Researcher: The target is an antibiotic biosynthesis monooxygenase from a Chloroflexota bacterium, possibly just one domain of it.

Target sequence: MEAARGKPGPITWCAPARALEKPVSELTVIAHITTDPSKTEQFIEIFSENLINVHEEAGCLHYTLHRNTEEPEKLVVVERWTSAEALAEHAVASHMNAMREKAAGMSLNTEVLKFAKIDAPGMPEKSNI

Starting minibinder: QNLSLEEKKENARDVITFALKNSKDNPEFQKELKRHKRLLEKGKFTDKDYKEFKELVAKYGPV

A model of the two together, with the target as the first chain:
Amino acid sequence: MEAARGKPGPITWCAPARALEKPVSELTVIAHITTDPSKTEQFIEIFSENLINVHEEAGCLHYTLHRNTEEPEKLVVVERWTSAEALAEHAVASHMNAMREKAAGMSLNTEVLKFAKIDAPGMPEKSNI
Amino acid sequence: QNLSLEEKKENARDVITFALKNSKDNPEFQKELKRHKRLLEKGKFTDKDYKEFKELVAKYGPV
């Protein structure tokens, strides 16, 4: 019953100073990309090559590319970031610059929508996208 | 990331070059990109400017 940790109840377990700050809110991002229909396959290949780099970003919680099943030139990126600062770091990351340069001229339009997830208590892991 | 200021400047130059070419129909973004470009050219670009710059790019078109 009693835990044997080998140390007293240390003062070092006190909440750190940042516990007095307002928590930074996660962001969900839905990015709609309309590709030039003649370039869609090229764009997907280039974009897909960079997915692993994005997943290595410390602030990336989710980042997946999706294709519209009826309009194959239309793509969606579903993203989750630890904070607005994490999204800002992503926006200027060197791997994103490299990907954009390779993909130059292949998209016609991008629309980025940002959301704060509305939490429901007690949800299973699969409710996290 | 723990980039040096010189690395931040170099990254900002790269982003600005691409973004200016690809945002000609967005005059507000163009104006802010040119403002940051001038700070770089004058040697006045700071860590605070880089923070603002990242937010600028995120506002107008991250993916």
């Amino acid at each position: 019953m009693e835990a044997a940790r080998g140390k007293p109840g240390p003062i070092t377990w006190c909440a750190p100073a940042r516990a007095l700050e307002k928590p930074v809110s996660e962001l969900t991002v839905i990015a709609h990309i309309t590709t030039d229909p003649s370039k869609t396959e090229q764009f997907i290949e280039i974009f897909s090559e960079n997915l692993i780099n994005v997943h290595e970003e410390a602030g990336c919680l989710h980042y997946t590319l999706h294709r519209n099943t009826e309009e194959p030139e239309k793509l969606v990126v579903v993203e989750r970031w630890t904070s607005a600062e994490a999204l800002a770091e992503h926006a200027v990351a060197s791997h994103m610059n490299a990907m954009r340069e390779k993909a130059a001229g292949m998209s016609l339009n991008t629309e980025v929508l940002k959301f704060a997830k509305i939490d429901a208590p007690g949800m299973p892991e699969k409710s996290n996208i | 990331q723990n980039l040096s200021l010189e690395e931040k400047k170099e990254n900002a130059r790269d982003v600005i070059t691409f973004a200016l070419k690809n945002s000609k129909d967005n005059p507000e973004f163009q104006k802010e990109l040119k403002r940051h470009k001038r700070l770089l050219e004058k040697g006045k670009f700071t860590d605070k400017d880089y923070k603002e710059f990242k937010e600028l790019v995120a506002k107008y078109g991250p993916v």

How does the binder sit?

Modeller: All structures and outcomes here come from structure prediction rather than measurement, so real binding may differ. The binder's third helix lays F53, K54, V57 and A58 against the target's helical stretch from A88 to V92. From its first helix, N11 hydrogen-bonds to target N97 and the V92 backbone, while F18 rests against target R100. Its tail, P62 and V63, reaches target L87, H90 and V112.

Researcher: What does F53->A do in the binder?

Modeller: Predicted affinity decreases. The phenylalanine ring lies against target V92, and with only a methyl group there, the binder cannot be placed reliably. The ring probably supports the interface, the binder's fold, or both. The starting design remains the running best.

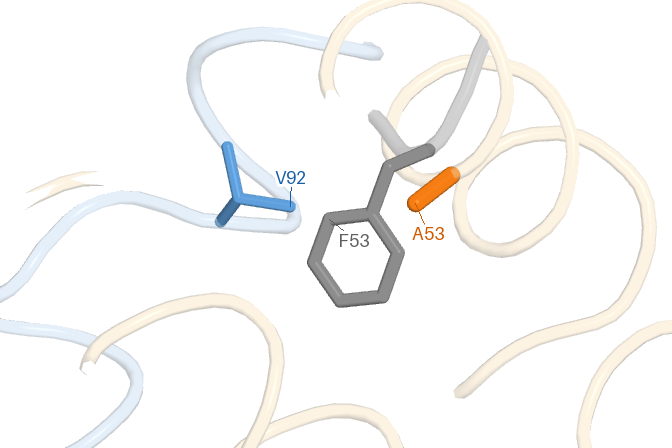
F53->A near target V92, with the old side chain gray, the new one orange and target residues blue. Each close-up shows one of several predicted models, with close polar atoms joined by dashes; the discussion ignores those that don't recur across predictions.

Researcher: And N22->H with V63->I?

Modeller: Predicted affinity is higher, and both substitutions are carried forward. In the first helix, N22 has no stable contact, whereas histidine grazes target A104. At the tail, valine's backbone hydrogen bonds to target Y63 and H90 give way to isoleucine contacts with target I33 and F47. The longer hydrocarbon plausibly suits those nonpolar residues, though either substitution could be responsible.

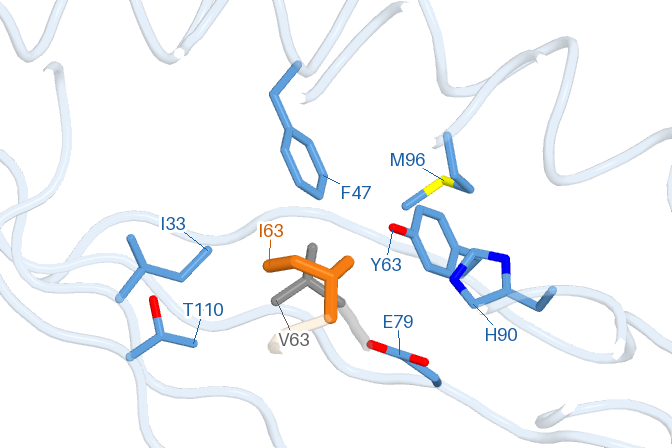
V63->I among target I33, F47, Y63 and H90.

Researcher: How about F18->Y and E55->T?

Modeller: The pair lowers predicted affinity and is dropped. F18 lies against target R100 and E101, but tyrosine keeps only R100. In the third helix, threonine removes a negative charge near target E85 and brushes A88. That should ease repulsion, so the added hydroxyl at 18 or threonine's weaker helix preference may be the cost.

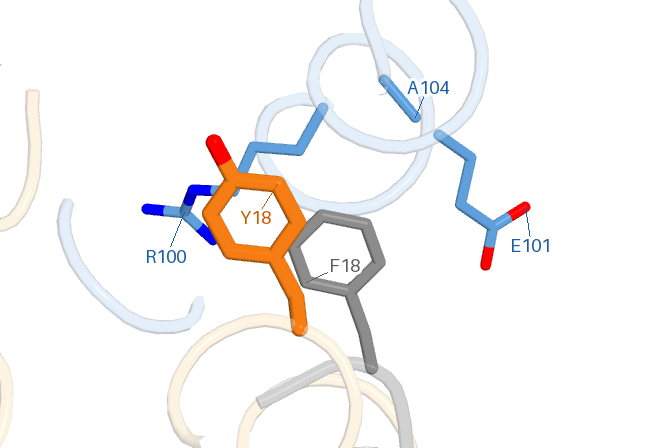
F18->Y beside target R100, E101 and A104.

Researcher: What about K59->Y with G61->A?

Modeller: Predicted affinity increases, making this the running best. Tyrosine, like lysine, only skims target K114, but brings no like charge. In the tail, G61 hardly meets target V112, whereas A61 makes a backbone hydrogen bond to target R100, and binder I63 gains target T110. Alanine may steady the tail, though its effect isn't isolated.

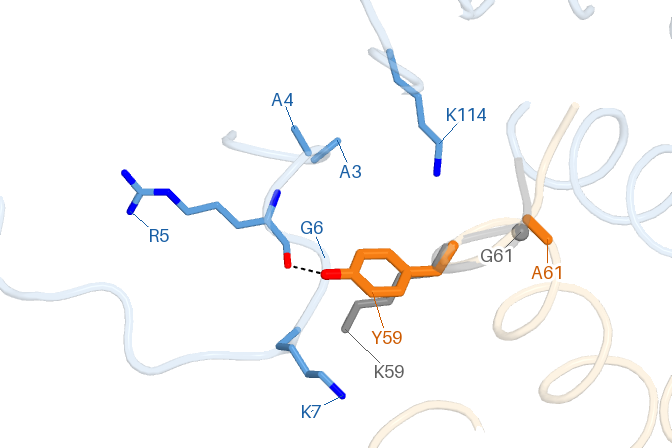
K59->Y and G61->A with target A3 through K7 and K114.

Researcher: Next, N11->G and Y59->N?

Modeller: Predicted affinity is far lower, so neither stays. Glycine loses N11's hydrogen bond to the target's V92 backbone and may loosen the first helix. N59 gains a hydrogen bond to target K114, and binder V15 meets N97, but binder I63 loses target I33. The new contacts evidently do not compensate.

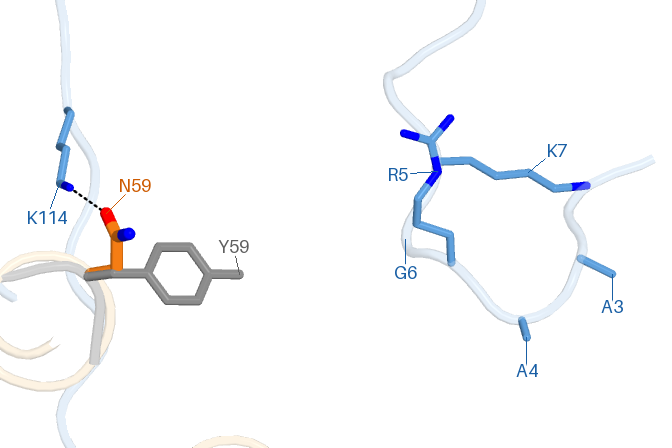
Y59->N with target K114 and A3 through K7.

Researcher: What happens with E28->I and K51->F?

Modeller: This design has lower predicted affinity and is set aside. Position 28, in the second helix, makes no lasting target contact either way. Position 51, in the third, only grazes target E85 as lysine or phenylalanine. The contacts don't explain the result, though losing a positive charge near E85 could matter.

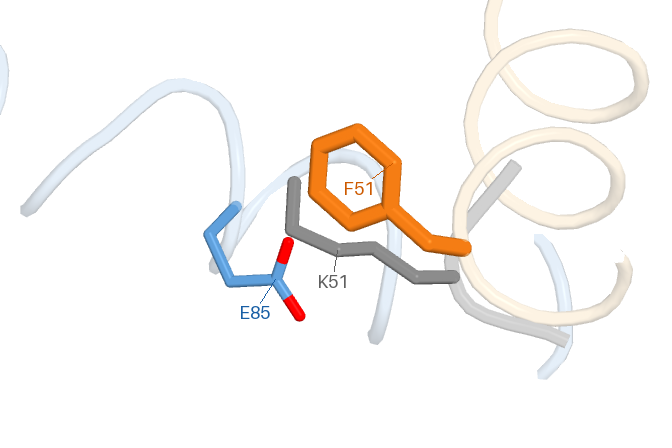
K51->F near target E85.

Researcher: And V15->L alone?

Modeller: Predicted affinity decreases, so valine stays. This first-helix valine sits against target V92, and leucine reaches N97 as well. An added contact need not help, and the larger side chain may fit less comfortably here.

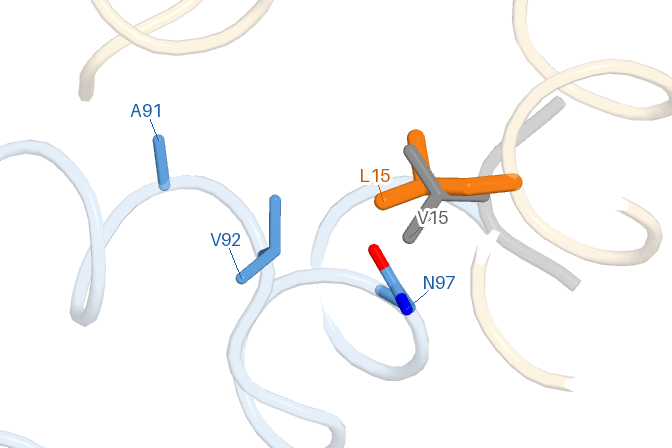
V15->L with target A91, V92 and N97.

Researcher: What about A19->H?

Modeller: Predicted affinity is higher, and H19 joins the running best. Alanine at this first-helix position has no consistent target contact, while histidine just reaches target R100. The gain belongs to this substitution, although so light a touch hardly explains it.

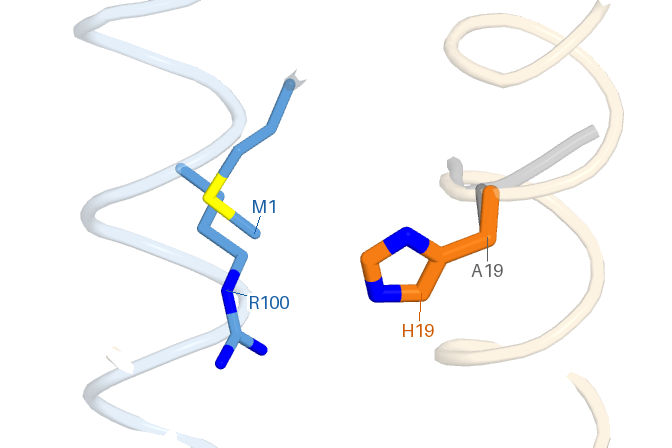
A19->H with target M1 and R100.

Researcher: How do E32->G and K54->A fare?

Modeller: They increase predicted affinity, and both are kept. Position 32, in the second helix, stays clear of the target. K54 lies across target A88, E89 and V92, forming a salt bridge with E89; alanine keeps only A88 and V92. Meanwhile binder V15 gains target N97, and binder Y50 gains V92. A small residue may let the helices settle closer, though G32 could contribute too.

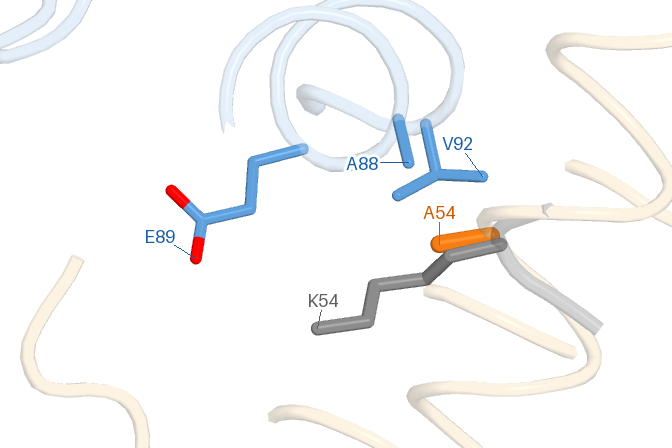
K54->A facing target A88, E89 and V92.

Researcher: Then A54->W with Y59->E?

Modeller: Predicted affinity decreases sharply, and the pair is discarded. A54 nestles against target A88 and V92, and Y59 skims K114, but the new design has no dependable placement. Tryptophan's rigid bulk may not fit where alanine or flexible lysine does, although the glutamate cannot be excluded as a cause.

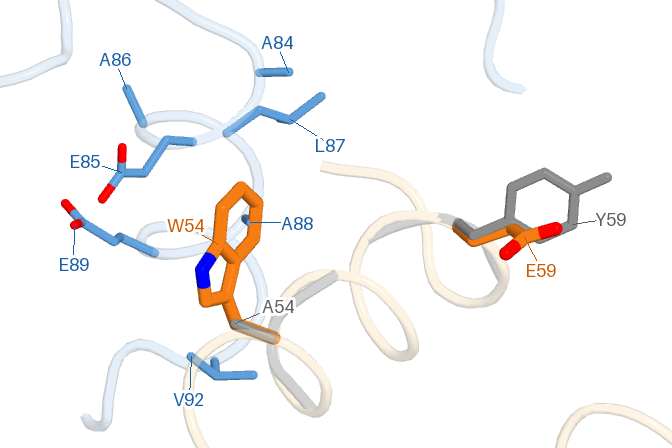
A54->W and Y59->E laid onto the earlier design's pose, with target A84 through E89 and V92.

Researcher: What of N11->M and V57->I?

Modeller: Predicted affinity is much lower, leaving the running best unchanged. Methionine touches target V92 and A93, but lacks asparagine's amide for bonding to the V92 backbone. Isoleucine at 57 meets target A91 and V92, as valine does. Both designs replacing N11 fare badly, suggesting its hydrogen bond matters, though each carries another substitution.

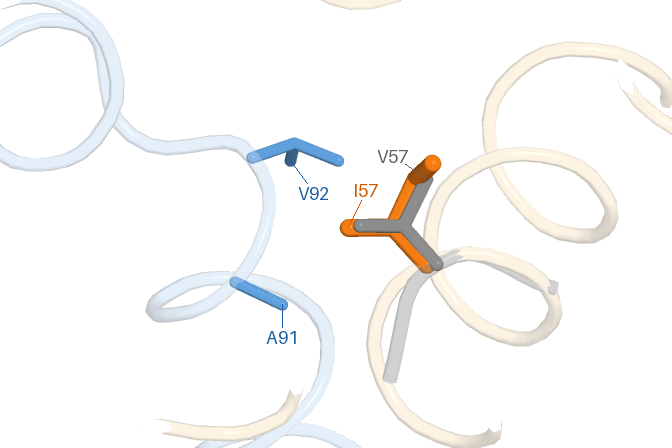
V57->I at target A91 and V92, with the old binder laid onto the new pose.

Researcher: And H22->L with I63->P?

Modeller: There is a large decrease in predicted affinity, so both are dropped. Leucine loses histidine's faint contact with target A104. Proline trades target F47 for A31, I33 and V77, plus a backbone hydrogen bond to target Y63. The binder shifts, gaining contacts with target N97, L87 and R100, while its V15 loses N97 and its P62 loses V112. A second consecutive proline may constrain the tail unfavorably.

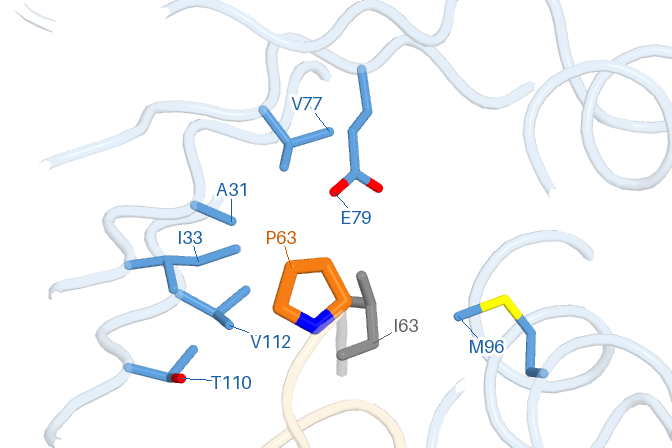
I63->P among target A31, I33, V77 and V112.

Researcher: What if H22->L comes with A58->E?

Modeller: Predicted affinity is lower, and the running best stands. Leucine grazes target A104 just as histidine does. In the third helix, A58 touches target A88; glutamate adds L87, A91 and a salt bridge with K114. However, binder I63 loses target F47, so the longer side chain may disturb the tail.

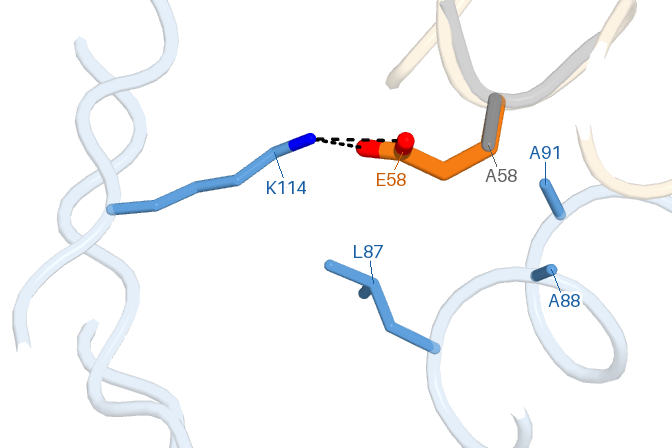
A58->E with target L87, A88, A91 and K114, the old binder laid onto the new pose.

Researcher: How about Q1->W and E55->R?

Modeller: Predicted affinity is essentially unchanged, and neither is adopted. At the binder's N-terminus, glutamine brushes target E89 and A93, while tryptophan lies against E85 and E89 and makes a backbone hydrogen bond to E89. Arginine replaces E55's slight contact with target A88 with a salt bridge to E85. These peripheral contacts may be too exposed to water to add much.

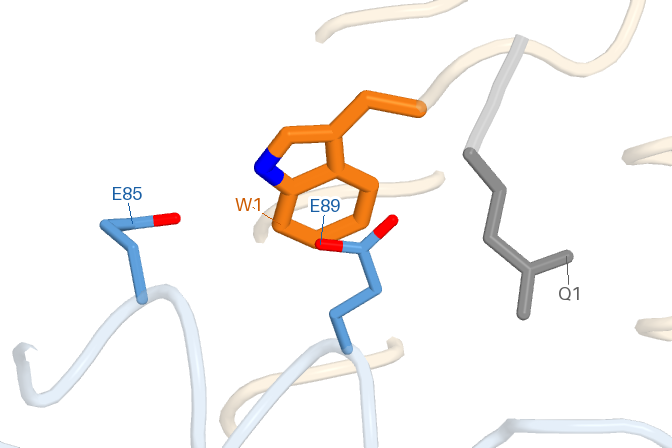
Q1->W beside target E85 and E89, with the old binder laid onto the new pose.

Researcher: What do A58->L and I63->H do?

Modeller: They decrease predicted affinity and are not retained. Leucine extends alanine's contact with target A88 to L87 and A91. Histidine touches target T110 in place of isoleucine's F47. As in the design with binder E58, a larger residue at 58 accompanies the loss of F47, though here the more polar histidine could be responsible.

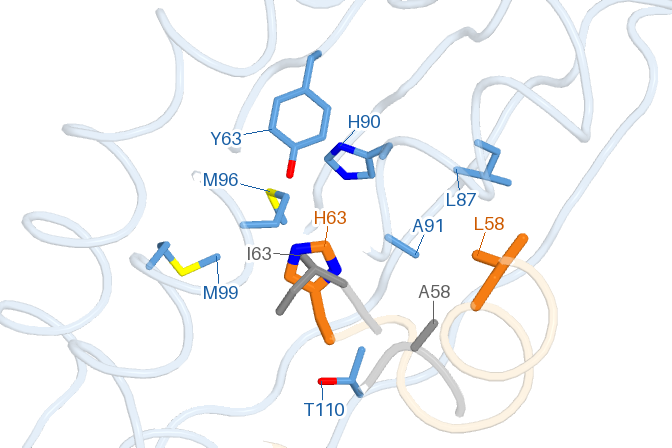
I63->H and A58->L with target Y63, L87, H90, A91 and T110.

Researcher: And V15->L together with E55->W?

Modeller: Predicted affinity is lower, so the running best holds. Leucine meets target V92 and N97, which valine already reaches. Tryptophan goes from E55's glancing contact with target A88 to lying against L20, A84 and E85. Binder N11 and P62 also gain hydrogen bonds, to target N97 and H90 respectively. The contacts don't explain the decrease, but it agrees with the earlier V15->L result.

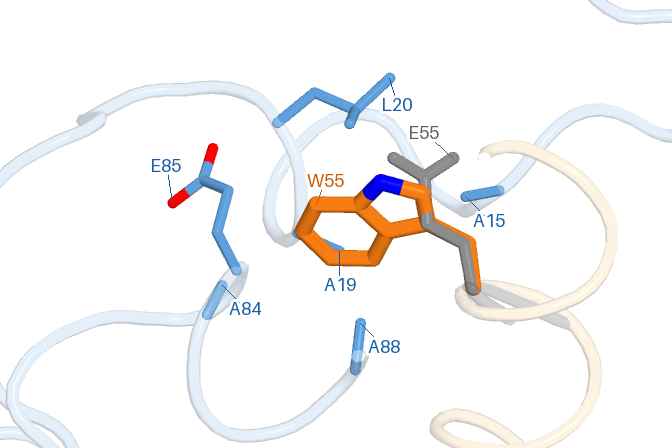
E55->W with target L20, A84, E85 and A88, the old binder laid onto the new pose.

Researcher: What about Y50->H with E55->P?

Modeller: Predicted affinity decreases greatly, and neither is kept. Tyrosine rests against target V92, which histidine scarcely reaches. Proline sits more firmly against target A88 than glutamate does, but lacks the backbone NH that helps hold a helix together. Binder N11 also loses its bond to the V92 backbone. A distorted third helix, the smaller ring at 50, or both could be responsible.

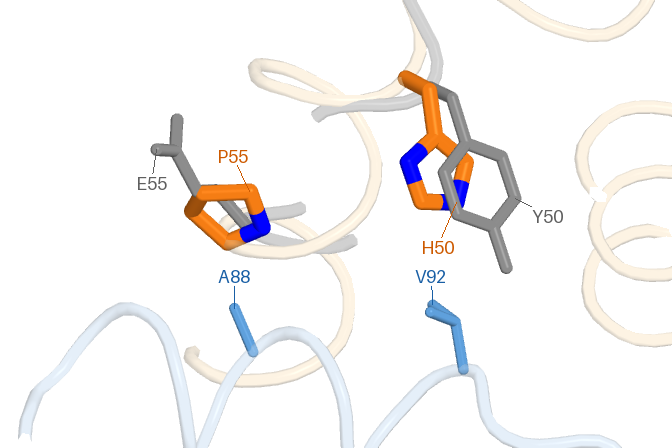
E55->P and Y50->H near target A88 and V92.

Researcher: Which design is best overall?

Modeller: The one carrying A19->H, N22->H, E32->G, K54->A, K59->Y, G61->A and V63->I. Its predicted affinity is far higher than the starting design's, and its interface is modelled with confidence.

Final sequence: QNLSLEEKKENARDVITFHLKHSKDNPEFQKGLKRHKRLLEKGKFTDKDYKEFAELVAYYAPI

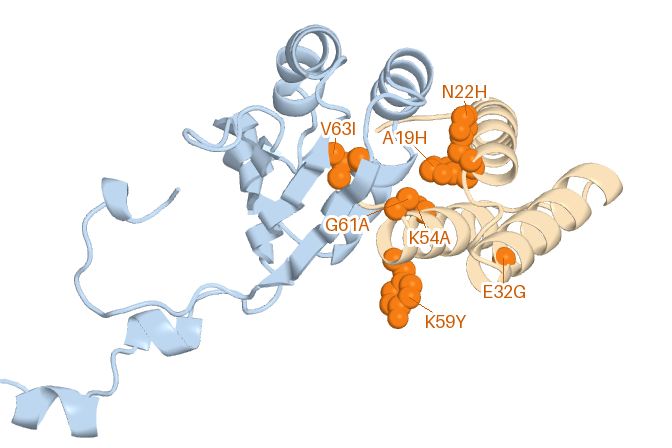
The final complex, with the target pale blue, the binder pale orange and side chains that differ from the start as orange spheres.

Researcher: So what does this target want from a binder?

Modeller: The predictions favor a close, mostly nonpolar fit around target A88, A91 and V92. On the binder, that means aromatic rings at 50 and 53, valines at 15 and 57, and alanines at 54 and 58, with N11 hydrogen-bonding to the V92 backbone. Binder F18 covers target R100 and E101, with histidine favored beside it at 19. In the tail, A61's backbone bonds to target R100, P62 meets V112, and nonpolar I63 reaches F47.

The predictions disfavor trimming binder F53 or enlarging V15 to leucine. Less certainly, since those substitutions come in pairs, they argue against replacing N11, adding bulk at 54 or 58, and placing proline at 55 or 63. Extra salt bridges and peripheral contacts bring no dependable gain in predicted affinity.